The target is large ribosomal subunit protein uL18 from Legionella pneumophila.

Target sequence: MNKQNARHRRGLKAKALIRKTGRSRLVVYRSGVHIYSQIVKSDQLGDKVLVASSTIDKELRSSLTGKSKVEQASLVGQLLGKRAKAAGITQVAFDRAGYKYHGRVKALAEGAREAGLDF

Starting minibinder sequence: SDDHLTRDEVRLRVDGFLLILRPVMPDDPAGKRVVARIESLVRQGEYRRAYRVALALVAWILAQQ

All structures and outcomes here are computed predictions, and none has been checked by experiment.

## Mutant 1

Q: The starting design is the first parent. Its Arg13, in helix 1, rests against target Tyr29. What does Arg13Gln do?

A: The mutant is far inferior by the score and has no reliable pose. Arginine's length or positive charge probably suits the aromatic ring.

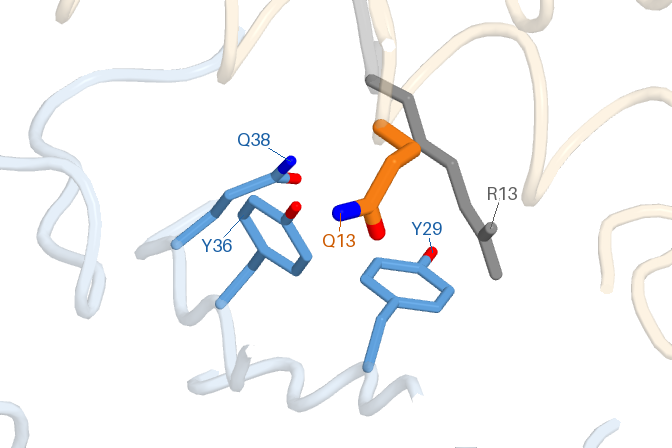
Arg13Gln, with the old side chain in gray, the new one in orange, and target Tyr29, Tyr36 and Gln38 in blue. Dashes in these pictures mark polar contacts in a single prediction; only those that persist from model to model count as bonds in the text.

## Mutant 2

Q: Binder Phe17, in helix 1, touches target Tyr36 and Ile56. How does Phe17Met fare?

A: The modelled interface improves, and this becomes the parent. Met17 keeps only the Tyr36 contact, while binder Leu19 gains target Ala52. A flexible side chain may let the helix settle more comfortably.

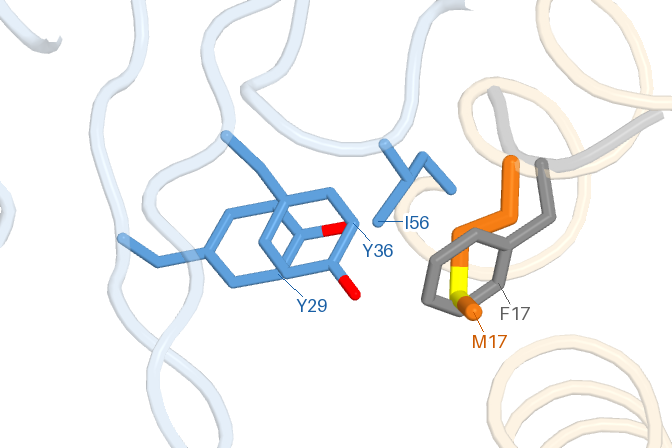
Phe17Met beside target Tyr29, Tyr36 and Ile56.

## Mutant 3

Q: Binder Arg11, in helix 1, hydrogen-bonds to the backbone of target Asp47. What follows from Arg11Gly?

A: The change is predicted to destabilize the complex greatly. Gly11 makes no lasting contact, and besides losing the bond, glycine may loosen the helix.

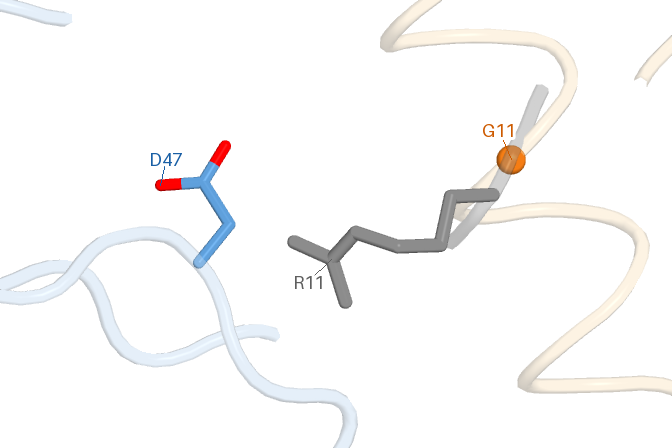
Arg11Gly beside target Asp47.

## Mutant 4

Q: In helix 1, binder Leu12 nestles against target Val40, Asp47, Lys48 and Val49, with a backbone hydrogen bond to Gln38. What about Leu12Gln?

A: The modelled interface deteriorates sharply, leaving no dependable pose. A polar amide is probably a poor partner for the two valines.

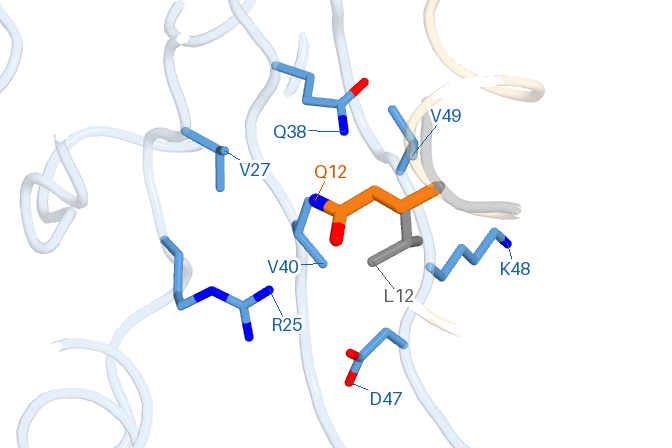
Leu12Gln, laid onto the parent's pose, near target Gln38, Val40, Asp47 and Val49.

## Mutant 5

Q: Binder Arg13 touches target Tyr29, and binder Leu62, in helix 3, touches target His34. What does Arg13Gln+Leu62Asp do?

A: The pair is inferior by the score. The binder adopts a different pose, with Gln13 hydrogen-bonded to the backbone of target Ala97. Asp62 bonds to target Ser31 and the backbone of Gly32 and Val33, and leans on Val33. These contacts apparently do not make up for the original arrangement.

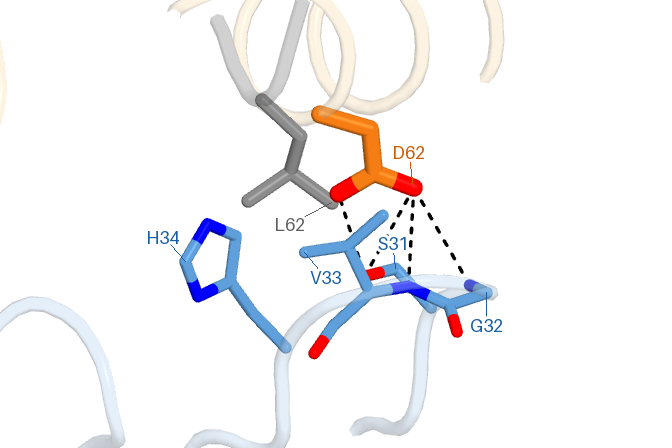
Leu62Asp, with the parent laid onto the new pose, near target Ser31, Gly32, Val33 and His34.

## Mutant 6

Q: Binder Ile20, in helix 1, lies across target Ala52, Ser53, Ser54, Ile56 and Asp57. How does Ile20Ala compare?

A: It is far inferior by the score and cannot be placed with confidence. Alanine is probably too small to cover this patch.

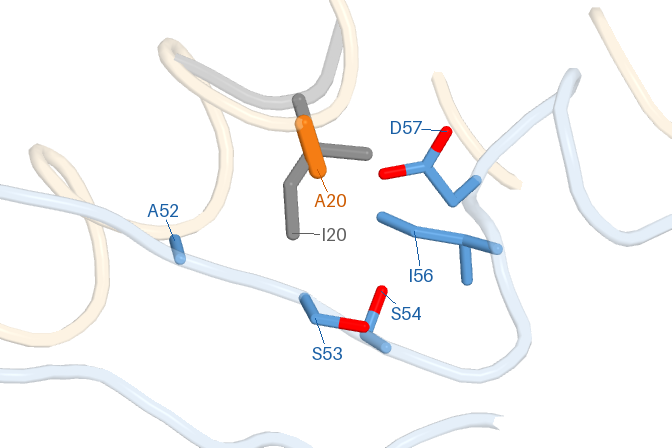
Ile20Ala against target Ala52, Ser53, Ser54, Ile56 and Asp57.

## Mutant 7

Q: In helix 1, binder Arg13 meets target Tyr29, while binder Leu19 meets target Val49, Val51 and Ala52. What comes of Arg13Gln+Leu19Glu?

A: Strong destabilization of the complex is predicted, with no trustworthy pose. Glutamate may suit the nonpolar strand poorly, but Arg13Gln is very costly alone, so the share of Leu19Glu is unknown.

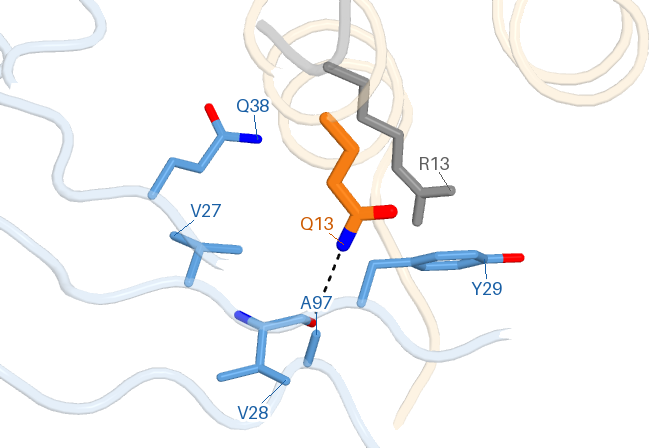
Arg13Gln near target Tyr29, Gln38 and Ala97.

## Mutant 8

Q: Binder Leu21, in helix 1, contacts target Ile56. What is the effect of Leu21Phe?

A: The modelled interface deteriorates. Phe21 still reaches Ile56, but binder Arg11 loses its bond to the backbone of target Asp47. The bulkier ring may nudge the helix out of position.

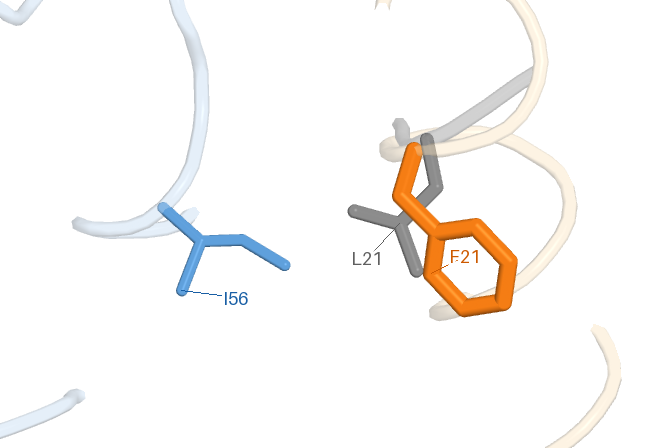
Leu21Phe beside target Ile56.

## Mutant 9

Q: Binder Asp8, in helix 1, has no consistent partner on the target. What does Asp8Asn do?

A: The mutant is far superior by the score and becomes the parent, retaining Met17. Asn8 hydrogen-bonds to target Asp47. The amide likely removes repulsion between two carboxylates while supplying a donor of nearly the same shape.

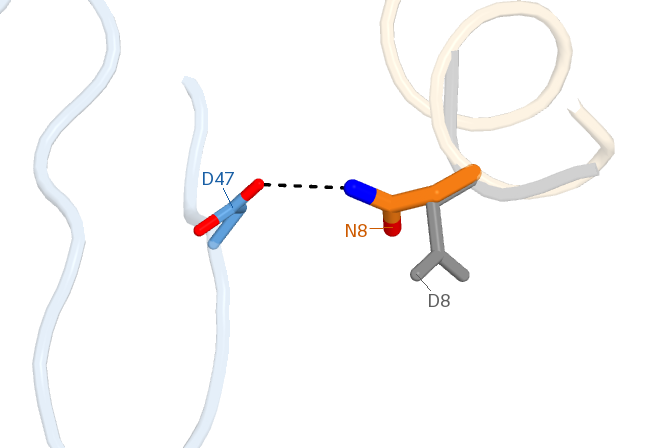
Asp8Asn beside target Asp47.

## Mutant 10

Q: In this parent, binder Leu12 sits against target Val40, Asp47 and Val49. How does Leu12Arg fare?

A: It is predicted to destabilize the complex severely, and no convincing pose emerges. As with glutamine, the valines seem to need a nonpolar partner, despite the nearby acid.

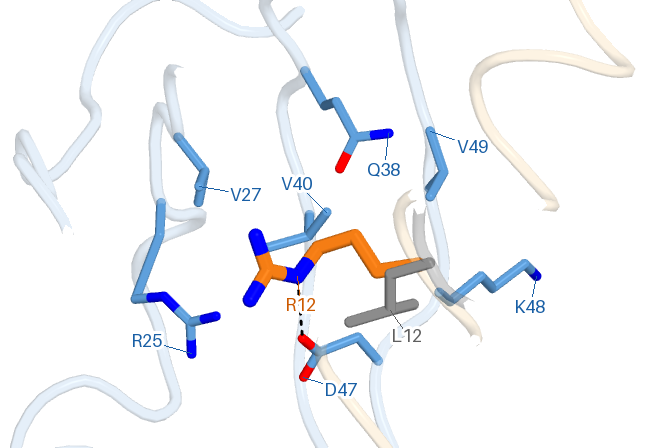
Leu12Arg near target Arg25, Val40, Asp47 and Val49.

## Mutant 11

Q: Binder Arg13 still lies against target Tyr29. What does Arg13Gln do with Asn8 in the binder?

A: By the score, the mutant is far inferior. Gln13 keeps touching Tyr29, and binder Leu5 joins it, so the contacts do not explain the loss. Arginine's charge may matter more than contact alone.

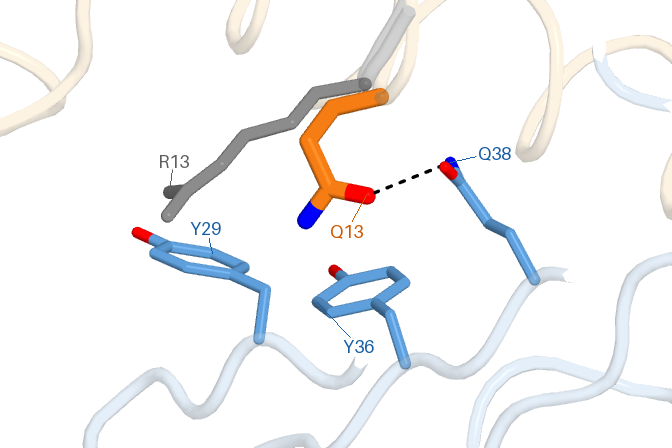
Arg13Gln beside target Tyr29, Tyr36 and Gln38.

## Mutant 12

Q: Arg13Glu reverses the charge of the binder residue facing target Tyr29. What happens?

A: The modelled interface deteriorates greatly, and the pose is uncertain. Glutamate, like glutamine, cannot offer the ring a cation, which could account for both results.

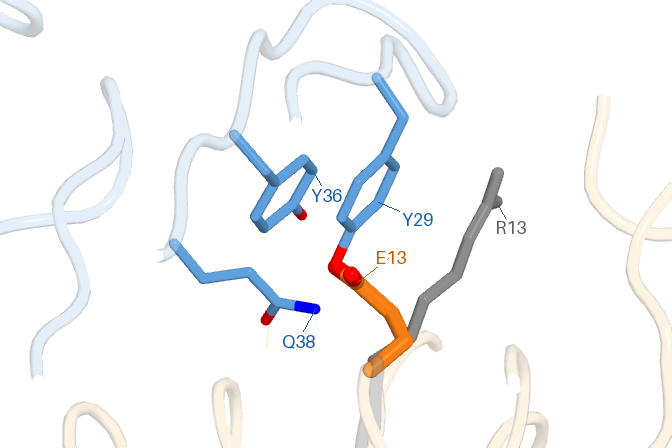
Arg13Glu, laid onto the parent's pose, near target Tyr29, Tyr36 and Gln38.

## Mutant 13

Q: Binder Pro26, in helix 1, makes no persistent contact, and binder Leu62 touches target His34. What about Pro26Glu+Leu62Asp?

A: The pair is predicted to stabilize the complex, and both changes enter the parent. Glu26 forms a salt bridge with target Lys58, and Asp62 adds a hydrogen bond to the His34 contact, though binder Leu19 loses target Val49. Both acids plausibly complement their partners, but neither can be credited separately.

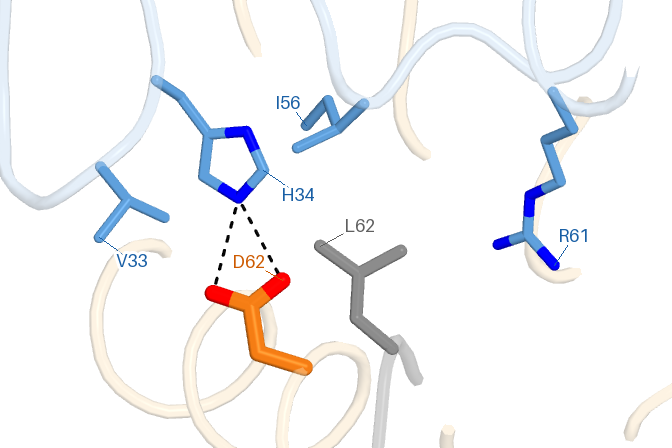
Leu62Asp near target Val33, His34, Ile56 and Arg61.

## Mutant 14

Q: In helix 3, binder Ile61 grazes target Arg61, while binder Asp62 touches and hydrogen-bonds to target His34. What does Ile61Arg+Asp62Asn do?

A: The score is about level, so the parent stays. Asn62 keeps the bond but not the packing, and the new arginine sits near the like charge of target Arg61. Binder His4 gains a backbone hydrogen bond to target His8, and binder Glu9 a salt bridge with target Lys15. Gains and losses may cancel.

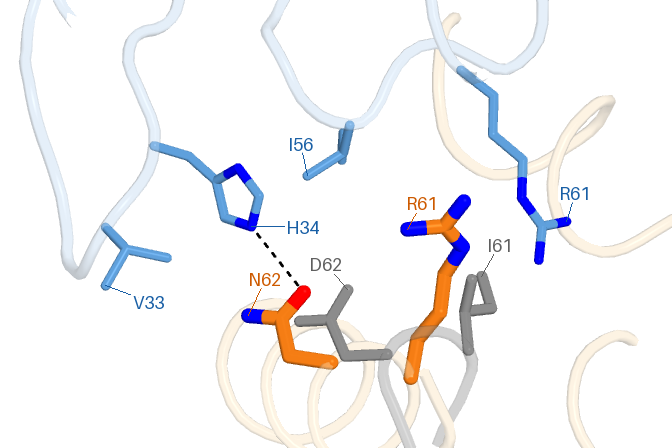
Ile61Arg+Asp62Asn near target His34 and Arg61.

## Mutant 15

Q: Binder Ile61 only brushes target Arg61. How does Ile61Leu compare?

A: The modelled interface is essentially as good as before, and the change is not kept. Leu61 has no regular contact, suggesting that this position contributes little.

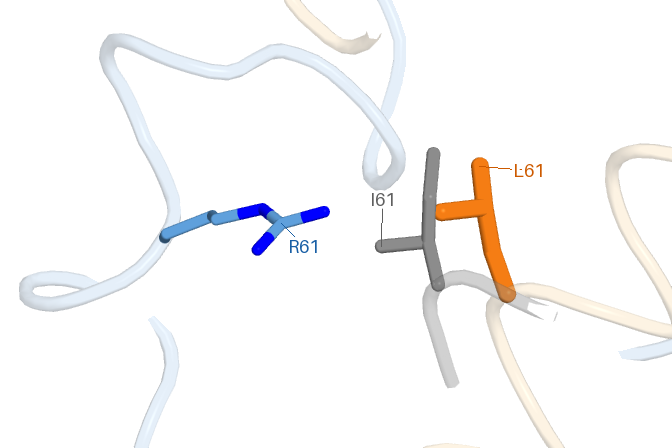
Ile61Leu near target Arg61.

## Mutant 16

Q: Binder Asp2, in the N-terminal loop, has no settled contact with the target. What follows from Asp2Thr?

A: Predicted stability hardly moves, and the parent is retained. Thr2 also finds no partner, which probably explains the indifference.

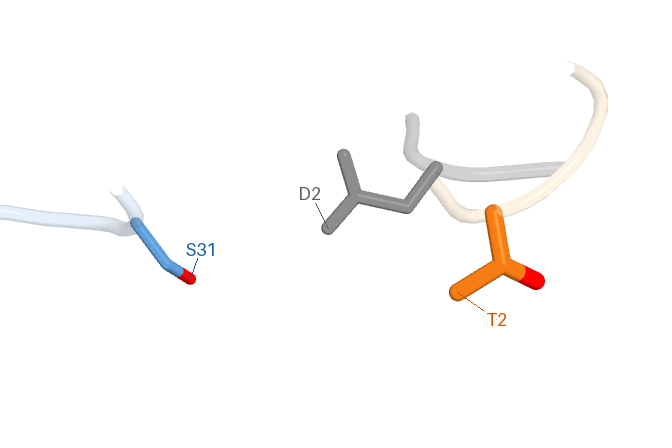
Asp2Thr with target Ser31.

## Mutant 17

Q: Binder Leu19 touches target Val51 and Ala52, and binder Glu26 pairs with target Lys58. What does Leu19Trp+Glu26Trp do?

A: The mutant is inferior by the score. Trp19 keeps both contacts, reaches target Arg83 and hydrogen-bonds to the backbone of target Leu50. Trp26 has no lasting partner, and binder Leu12 loses target Val49. The lost salt bridge may outweigh the added contacts, though the changes are not tested separately.

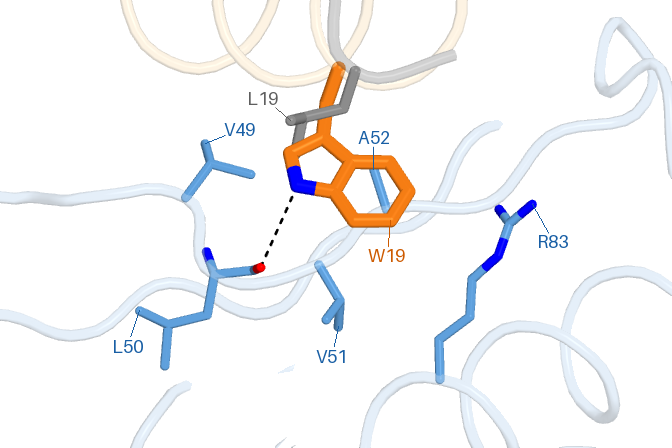
Leu19Trp near target Leu50, Val51, Ala52 and Arg83.

## Mutant 18

Q: Binder Leu19 meets target Val51 and Ala52, and binder Ile20 covers target Ala52, Ser53, Ser54, Ile56 and Asp57. How does Leu19Ile+Ile20Met fare?

A: It roughly ties by the score and is not carried forward. Met20 covers the same patch, Ile19 touches only Ala52, and binder Asp15 loses target Val49. Methionine seems to supply the bulk that alanine lacks.

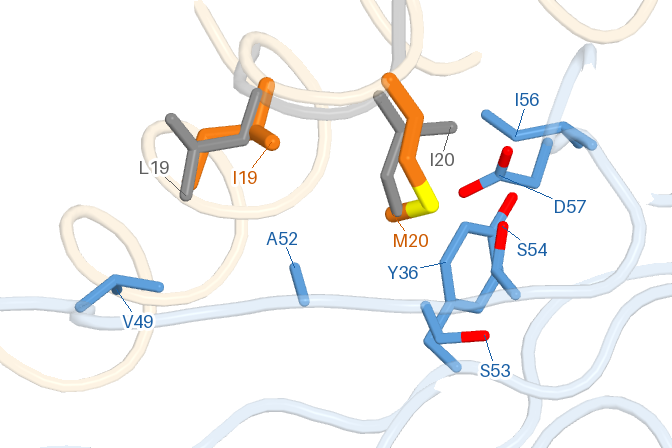
Leu19Ile+Ile20Met near target Val49, Ala52, Ser53, Ser54, Ile56 and Asp57.

## What the predictions favor

The best design is mutant 13, which carries Asp8Asn+Phe17Met+Pro26Glu+Leu62Asp. It is far superior to the start by the score, and its interface is predicted with confidence.

Final sequence: SDDHLTRNEVRLRVDGMLLILRPVMEDDPAGKRVVARIESLVRQGEYRRAYRVALALVAWIDAQQ

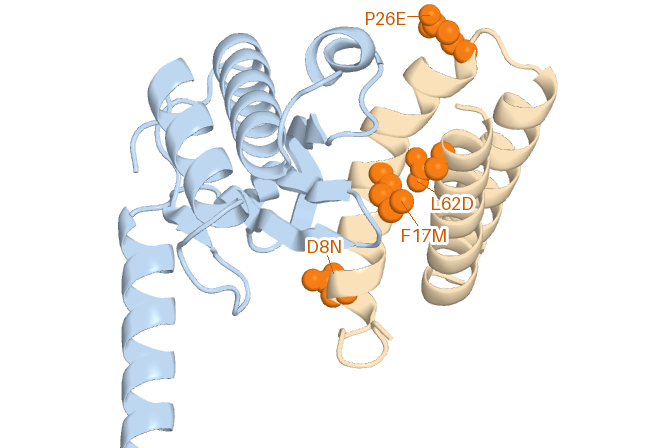
The final complex, with the target in pale blue, the binder in pale orange and the side chains that differ from the start as orange spheres.

Binder helix 1 carries most of the interface. The predictions favor nonpolar side chains along it: leucine at 12 against target Val40 and Val49, methionine at 17 against target Tyr36, and a sizeable residue such as isoleucine at 20, flanked by leucines at 19 and 21.

Around that core they favor matched polar groups. Binder Asn8 and Arg11 donate hydrogen bonds to target Asp47, and binder Arg13 lies against target Tyr29. Binder Glu26 and Asp62, favored as a pair, meet target Lys58 and His34. Binder positions 2 and 61 appear tolerant.

The predictions argue against an acid at binder position 8, glycine at 11, polar or charged residues at 12, loss of arginine at 13, a small side chain at 20, and phenylalanine at 17 or 21.